Researcher: The target is the Mini-circle protein from Mycobacteriales.

Target sequence: MIDKELAAVLDANRTALIDSVARLTDVQSRSRLVPSLTTPIALVKHCAAAERVWFQRTVAGLAEAECDGYAAGDDRGWLVDPEQTLADVIAEYEAAADRSRHIAQGPDPADRFVHYRRGEVTFHWIGLHMIEELARHAGHADILVEQILAAPQ

Starting minibinder: SDEREEELVAQIRQDAEGLARRVDNGEGDFDEIARSLNVLDRLVQQFIDDREDRAELAAMIQRVRNRQI

Co-folded model of the target and the binder:
């Protein structure tokens, strides 16, 4: 089982990301404010992929194709189907996060797993990395949302 | 603006594209690629003055960084 303090901090950052972007309309969530592919809606899709890569692929051992959604690290993780709404993407993220919570109940902190690029890491390290991942992107979302909501209509 | 800057832009673009291919193919050590991206990012910030070139290269580097889940 992941450490209770780490789980709480991770959940706080999962909530921070979603609460930030949920303030936006669908159109606002696709706003292009930086030269990269980063948008509020893409940040949510990317974090869903990170949930799947680390918990479904790495901890649970599912093949990429067996995961319940996009579970890789390339540009496609930043491209959101034009027909999806922000609510659709948030729902996909929340489902991935819920599945992560269930998977996280099994391992001990010292158990080791192999990520397809990072190699061998402990379950404790995976918890720390997911906190880092969500906190960083929640911060990106906060700044983008602030800029979007401050812009004149 | 000058030929030297244009040559550096081309070199950085080529290197970023190479790192992207490595990441996409599951090749290379994660930390080594992250350090290489940081070097490229530093070169852009220090030596590239043209606004459009800076934006292009920064976006390329950031997109590769974003792929390293």
């Amino acid at each position: 089982m992941i450490d209770k303090e780490l789980a709480a901090v991770l959940d706080a950052n999962r909530t921070a990301l979603i609460d930030s972007v949920a303030r936006l309309t669908d159109v606002q969530s696709r706003s292009r404010l930086v030269p990269s592919l980063t948008t509020p809606i893409a940040l949510v899709k990317h974090c869903a992929a990170a949930e799947r890569v680390w918990f479904q692929r790495t901890v649970a051992g599912l093949a990429e194709a067996e995961c319940d959604g996009y579970a890789a690290g390339d540009d496609r993780g930043w491209l959101v189907d034009p027909e999806q709404t922000l609510a659709d993407v948030i729902a996909e993220y929340e489902a991935a996060a819920d599945r992560s919570r269930h998977i996280a109940q099994g391992p001990d902190p010292a158990d080791r797993f192999v990520h397809y690029r990072r190699g061998e890491v402990t379950f404790h390290w995976i918890g720390l990395h997911m906190i880092e991942e969500l906190a960083r992107h929640a911060g990106h979302a906060d700044i983008l949302v602030e800029q979007i909501l401050a812009a004149p209509q | 603006s000058d030929e030297r800057e244009e040559e550096l832009v081309a070199q950085i673009r080529q290197d970023a594209e190479g790192l992207a291919r490595r990441v996409d193919n599951g090749e290379g050590d994660f930390d080594e690629i992250a350090r290489s991206l940081n070097v490229l990012d530093r070169l852009v910030q220090q030596f590239i003055d043209d606004r459009e070139d800076r934006a292009e290269l920064a976006a390329m580097i950031q997109r590769v960084r974003n792929r390293q889940i």

All structures and binding effects discussed here are computed, not measured.

What does R65D do? The binder's R65, in helix 3, has no lasting contact with the target.

Modeller: Predicted affinity decreases, so the starting design stays. The mutant cannot be placed reliably on the target, and no lost contact of R65 explains why.

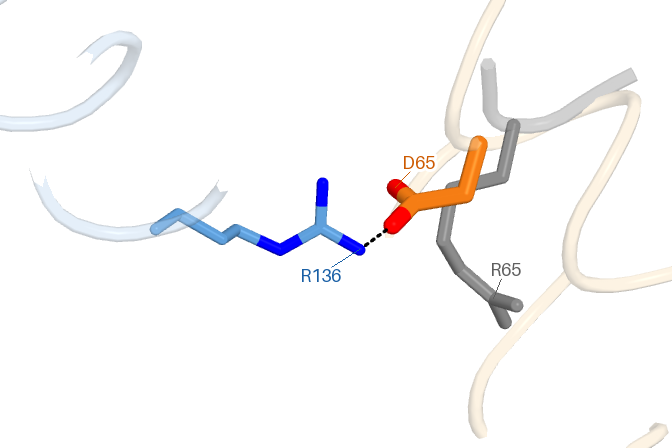
R65D near target R136, with the old side chain gray, the new one orange and target residues blue. Only one of the repeated predictions is pictured each time, with dashes for its possible hydrogen bonds; only those that persist from model to model count as bonds in the text.

Researcher: And R67E? In the same helix, R67 lies against target G73 and D74 and forms a salt bridge with D75.

Modeller: This is a poorer predicted binder and is dropped. Its placement is uncertain, but the two target aspartates would probably repel a glutamate.

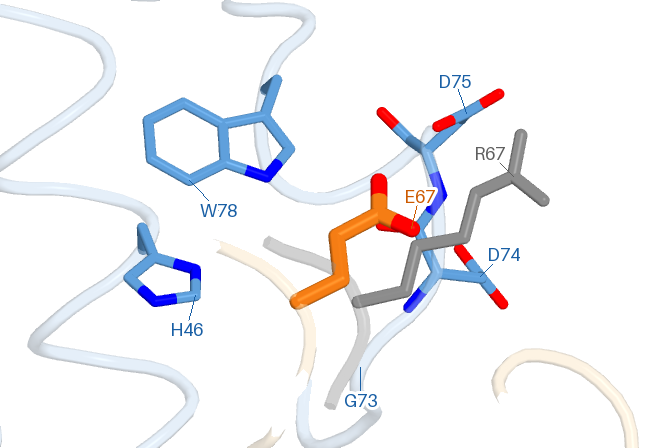
R67E with target H46, G73, D74, D75 and W78.

Researcher: What about R67N, replacing that same arginine?

Modeller: Predicted affinity increases, making this the best design so far. N67 still touches target G73 and D74, and hydrogen-bonds to D75 and W78, which may outweigh the lost salt bridge. Binder E27 also gains a backbone hydrogen bond to target R117.

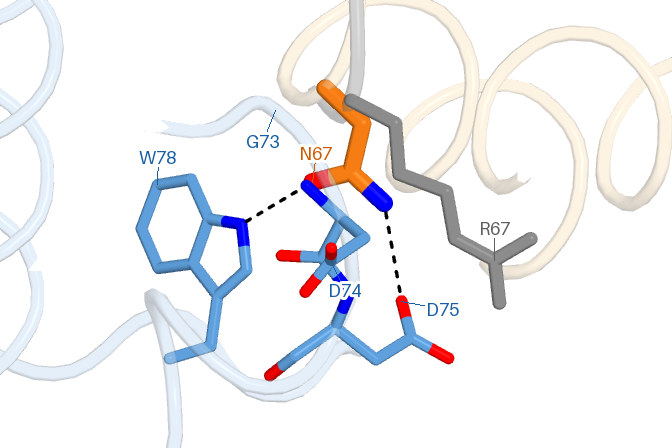
R67N with target G73, D74, D75 and W78.

Researcher: How does G26M fare on that background? This binder loop glycine only grazes target Y116 and R117.

Modeller: It is predicted to be strongly deleterious, so glycine stays. No dependable binding mode emerges. The loop may need glycine's small size or backbone freedom.

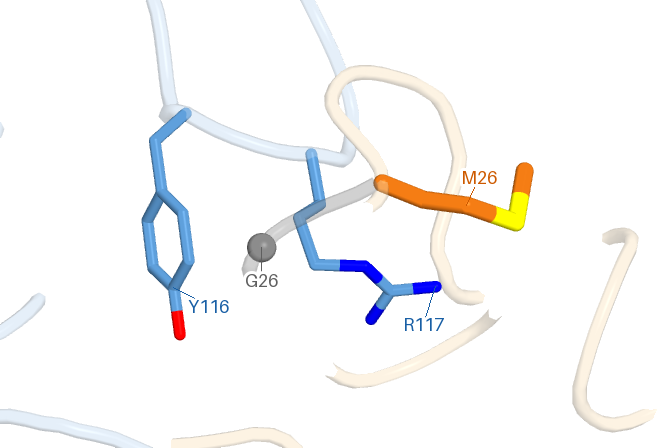
G26M laid onto the earlier design's pose, beside target Y116 and R117.

Researcher: What about I69A? The binder's terminal isoleucine nestles among target H46, A49, A50, V53 and G73, with a backbone hydrogen bond to H115.

Modeller: Predicted affinity decreases sharply, and I69 is retained. The mutant has no convincing placement, probably because a methyl group cannot fill this largely nonpolar pocket.

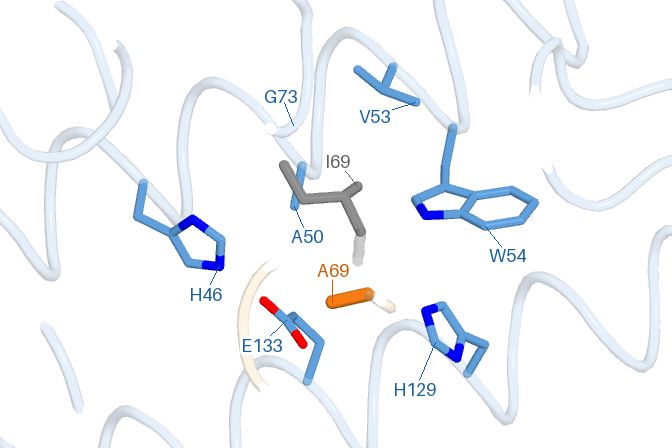
I69A with target residues including H46, A50, V53, W54 and G73.

Researcher: And R63Y? In the best design so far, R63 in helix 3 forms a salt bridge with target D75.

Modeller: The mutation is predicted to be deleterious and is discarded. Its contacts are uncertain, but tyrosine gives up the charge pair, and its rigid ring may fit poorly.

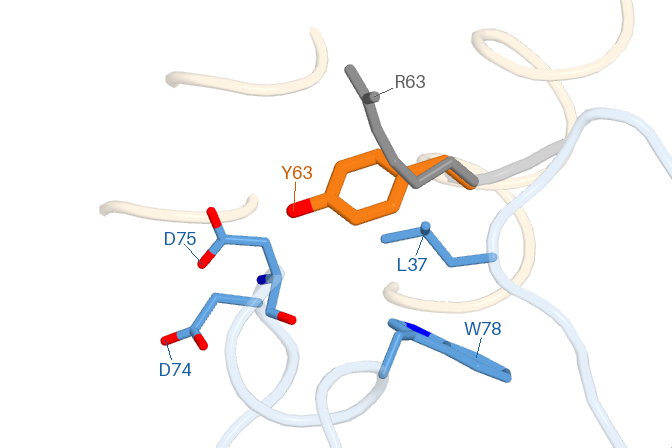
R63Y with target L37, D74, D75 and W78.

Researcher: What happens with N67L, replacing the asparagine that bonds to target D75 and W78?

Modeller: It is a much poorer predicted binder, so N67 remains. No reliable complex appears. Leucine is similar in size but its side chain cannot hydrogen-bond, which suggests the amide matters.

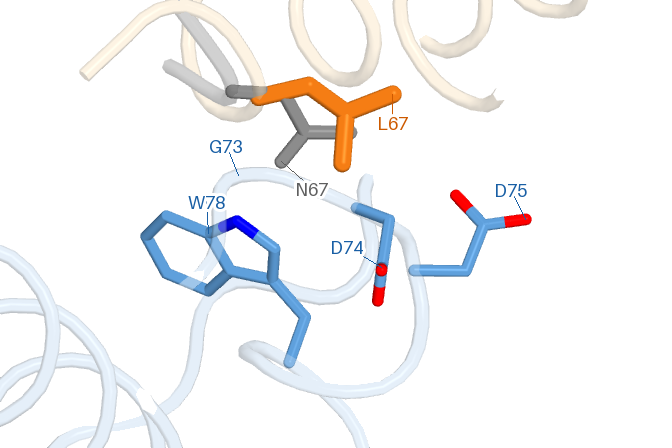
N67L with target G73, D74, D75 and W78.

Researcher: And D29M? This binder loop aspartate just brushes target R117.

Modeller: It is predicted to be neutral and is not kept. M29 rests against target R117 and R118, and binder Q68 gains a backbone hydrogen bond to R118. These gains may merely offset the loss of a negative charge near two arginines.

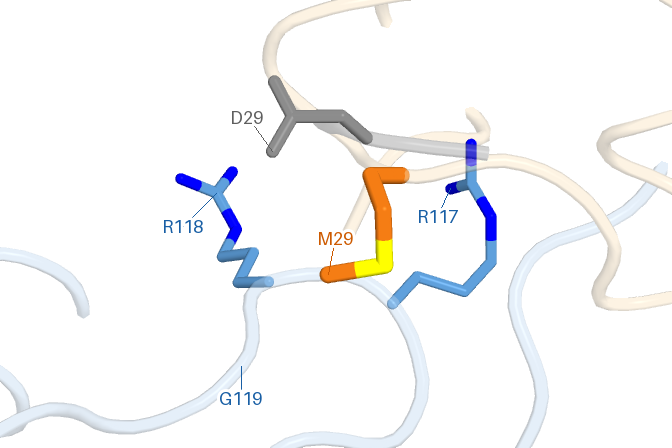
D29M with target R117, R118 and G119.

Researcher: What does R63N do in place of the arginine paired with target D75?

Modeller: Predicted affinity increases greatly, and R63N/R67N becomes the best design so far. N63 touches target L37 and hydrogen-bonds to its backbone. Binder A55 and Q62 regain contact with target P35 and S36, respectively, while binder D24 no longer sits near the like-charged target D75. The short amide probably lets helix 3 settle against the target's P35–L37 loop.

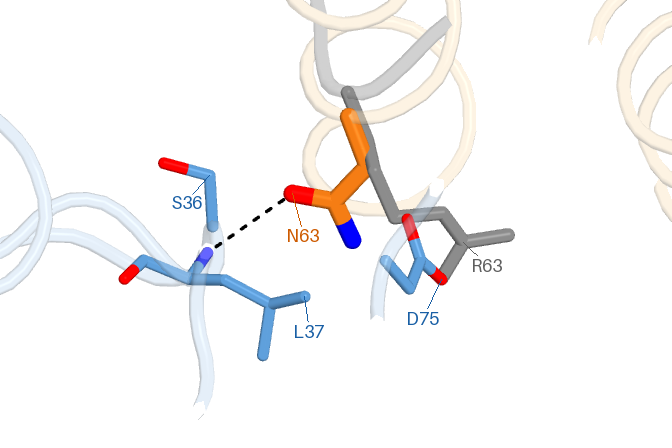
R63N with target S36, L37 and D75.

Researcher: How about N67Y? N67 still meets target G73 and D74 and bonds to D75 and W78.

Modeller: That gives a poorer predicted binder, which is set aside. The ring lies against target D74, D75 and W78 but makes neither hydrogen bond. Its bulk may also shift helix 3, since binder A55 and A59 lose contacts with target P35 and S36.

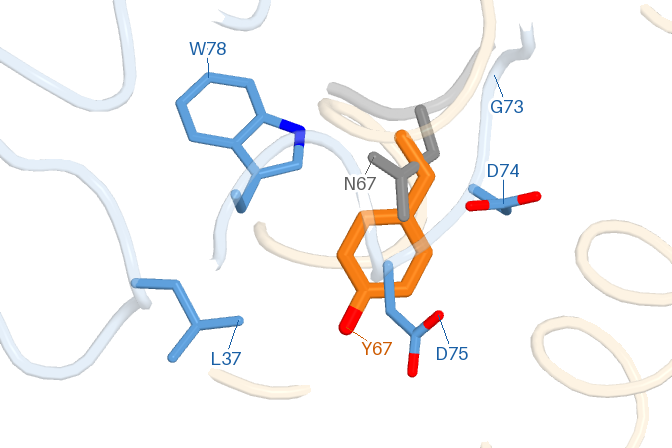
N67Y with target L37, G73, D74, D75 and W78.

Researcher: And A58T, at a helix 3 position with no persistent target contact?

Modeller: Predicted affinity is about unchanged, and alanine stays. Threonine makes no persistent contact either.

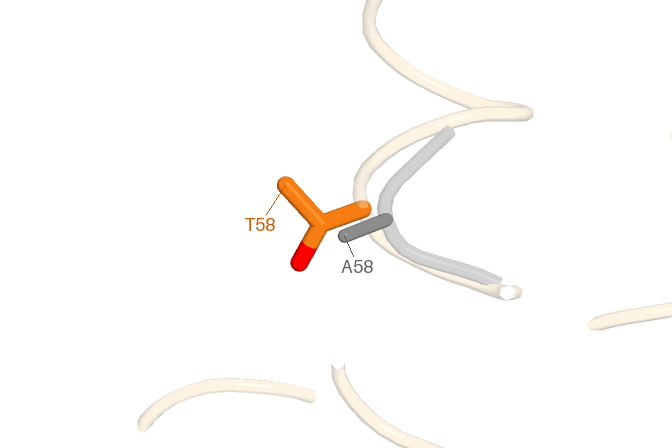
A58T, with no target residue close enough to draw.

Researcher: What about N63F, replacing the asparagine bonded to the backbone of target L37?

Modeller: It is predicted to be highly deleterious and is rejected. Phenylalanine touches target S36, L37 and W78, but the hydrogen bond disappears, as do contacts from binder A55, A59 and Q62 to target P35 and S36. The ring may wedge the helix away from that loop.

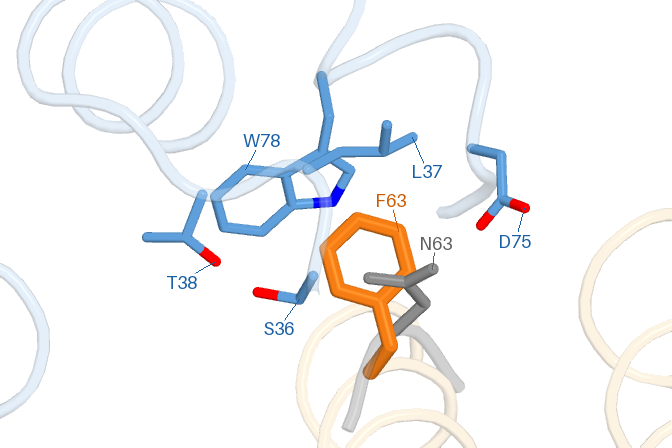
N63F with target S36, L37, T38, D75 and W78.

Researcher: And N67T, exchanging the amide that bonds to target D75 and W78 for a hydroxyl?

Modeller: Predicted affinity decreases steeply, so asparagine is kept. Threonine still meets target G73 and D74 but forms neither bond. Polarity alone seems insufficient without asparagine's reach and geometry.

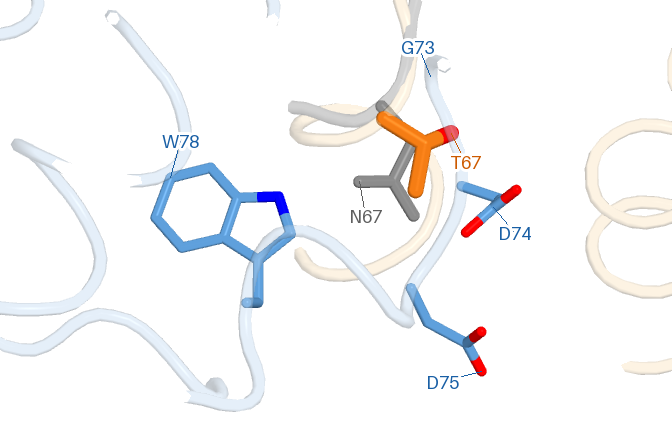
N67T with target G73, D74, D75 and W78.

Researcher: What does A55E do? A55, in helix 3, leans on target P35.

Modeller: The mutation is predicted to be neutral and is left out. Glutamate preserves that contact, perhaps with its charge facing solvent.

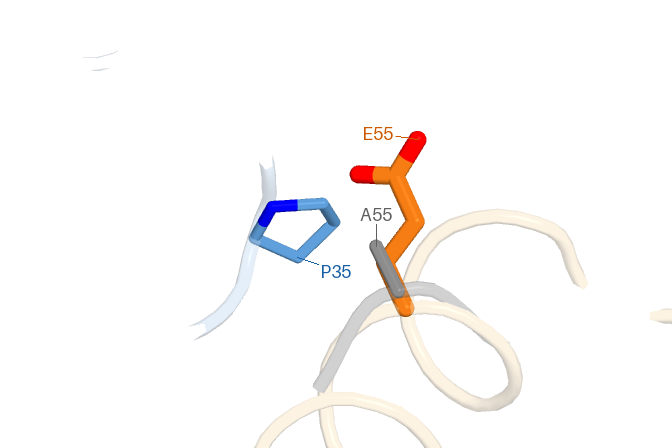
A55E with target P35.

Researcher: And F30L? F30, in binder helix 2, sits against target R118.

Modeller: This mutant is a poorer predicted binder, so F30 stays. Leucine still touches R118, but target R117 trades hydrogen bonds with binder E27, G28 and Q68 for interactions with V23, D24 and N67. An aromatic face may suit the arginine's flat, charged group better.

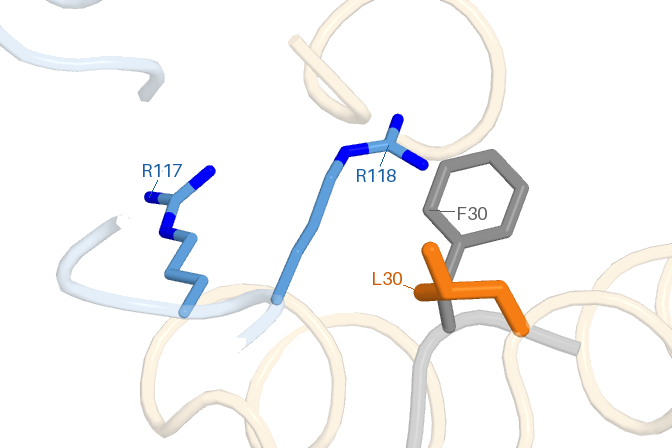
F30L with target R117 and R118.

Researcher: How about Q68L? Q68, in the binder's tail, hydrogen-bonds to target R117.

Modeller: It is predicted to be beneficial and joins R63N/R67N in the best design so far. Binder L68 and I69 gain backbone hydrogen bonds to target R118. Target R117 loses its bonds to binder E27 and G28, but bonds to N67's backbone and touches F30. The benefit probably comes from repositioning the tail, since the new bonds do not involve leucine's side chain.

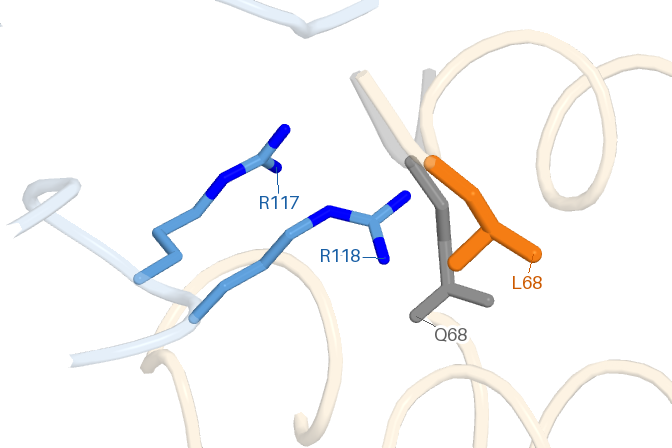
Q68L with target R117 and R118.

Researcher: What about Q62E? Q62, in helix 3, rests on target S36.

Modeller: Predicted affinity holds roughly level, and the mutation is not adopted. Glutamate keeps that contact and adds a salt bridge to target R136, whose value may be cancelled by the cost of stripping water from the charges.

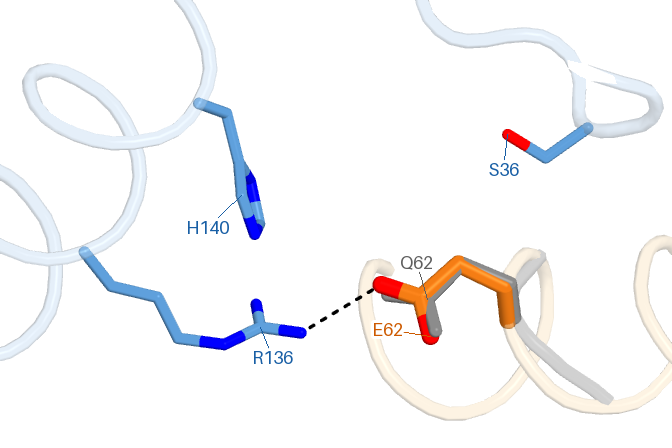
Q62E with target S36, R136 and H140.

Researcher: And L43Q? L43, in helix 2, does not consistently touch the target.

Modeller: It is predicted to be neutral, and leucine stays. Glutamine likewise makes no regular contact, which probably explains the indifference.

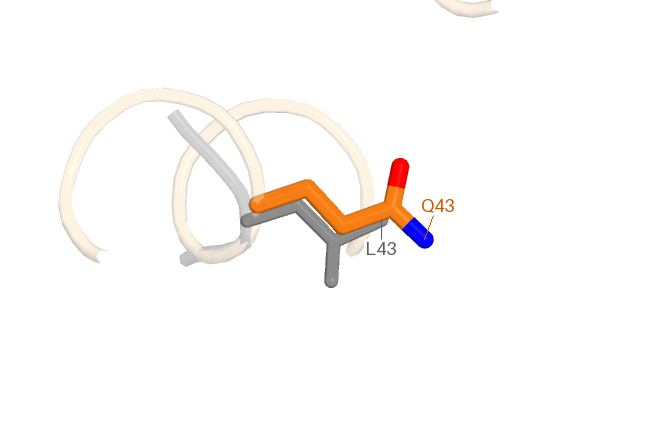
L43Q, with no target residue close enough to draw.

Researcher: What does A58T do now that Q68L is present? A58 still has no stable target contact.

Modeller: Here it gives a far poorer predicted binder and is discarded. T58 makes no stable contact either. Binder N66 loses a hydrogen bond to target T38 and binder A59 gains contact with target S36, but this does not clearly explain so large an effect from a previously neutral mutation.

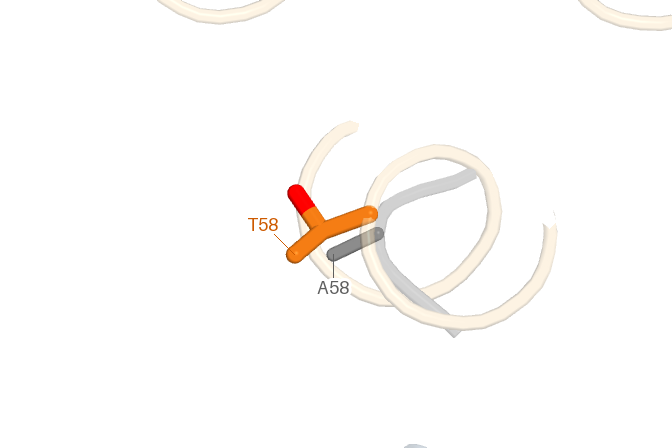
A58T, with no target residue near enough to show.

Researcher: Which design is best overall?

Modeller: R63N/R67N/Q68L, a far better predicted binder than the start, with a confidently modelled interface.

Final sequence: SDEREEELVAQIRQDAEGLARRVDNGEGDFDEIARSLNVLDRLVQQFIDDREDRAELAAMIQNVRNNLI

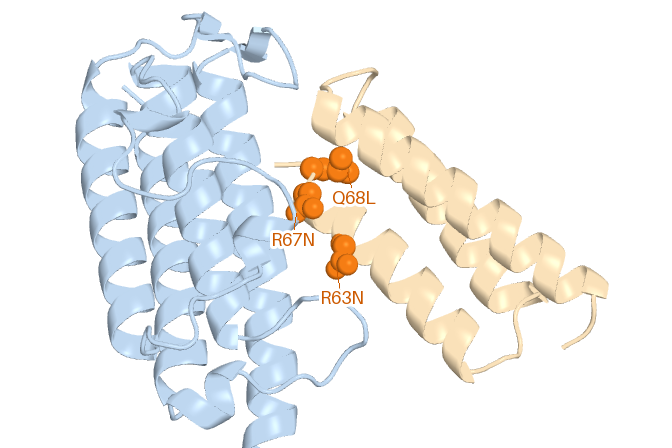
The final complex, with the target pale blue, the binder pale orange and side chains that differ from the start as orange spheres.

Researcher: So what does this target want from a binder?

Modeller: The predictions favor an interface carried by helix 3 and the tail. They favor asparagine at binder position 63, bonding to the backbone of target L37, and at 67, bonding to target D75 and W78. Position 69 suits a sizeable hydrophobic side chain such as isoleucine, set among target H46, A50, V53 and W54. Binder N66 bonds to target T38, H46 and R136, though no mutant tests it.

Near target R117 and R118, the predictions prefer a binder with aromatic F30, leucine at 68 and glycine at 26. They disfavor aromatic rings at 63, a shortened side chain at 69, and glutamate, leucine, tyrosine or threonine at 67. Extra contacts at 29 or 62 bring no predicted gain, and threonine at 58 is best avoided alongside L68.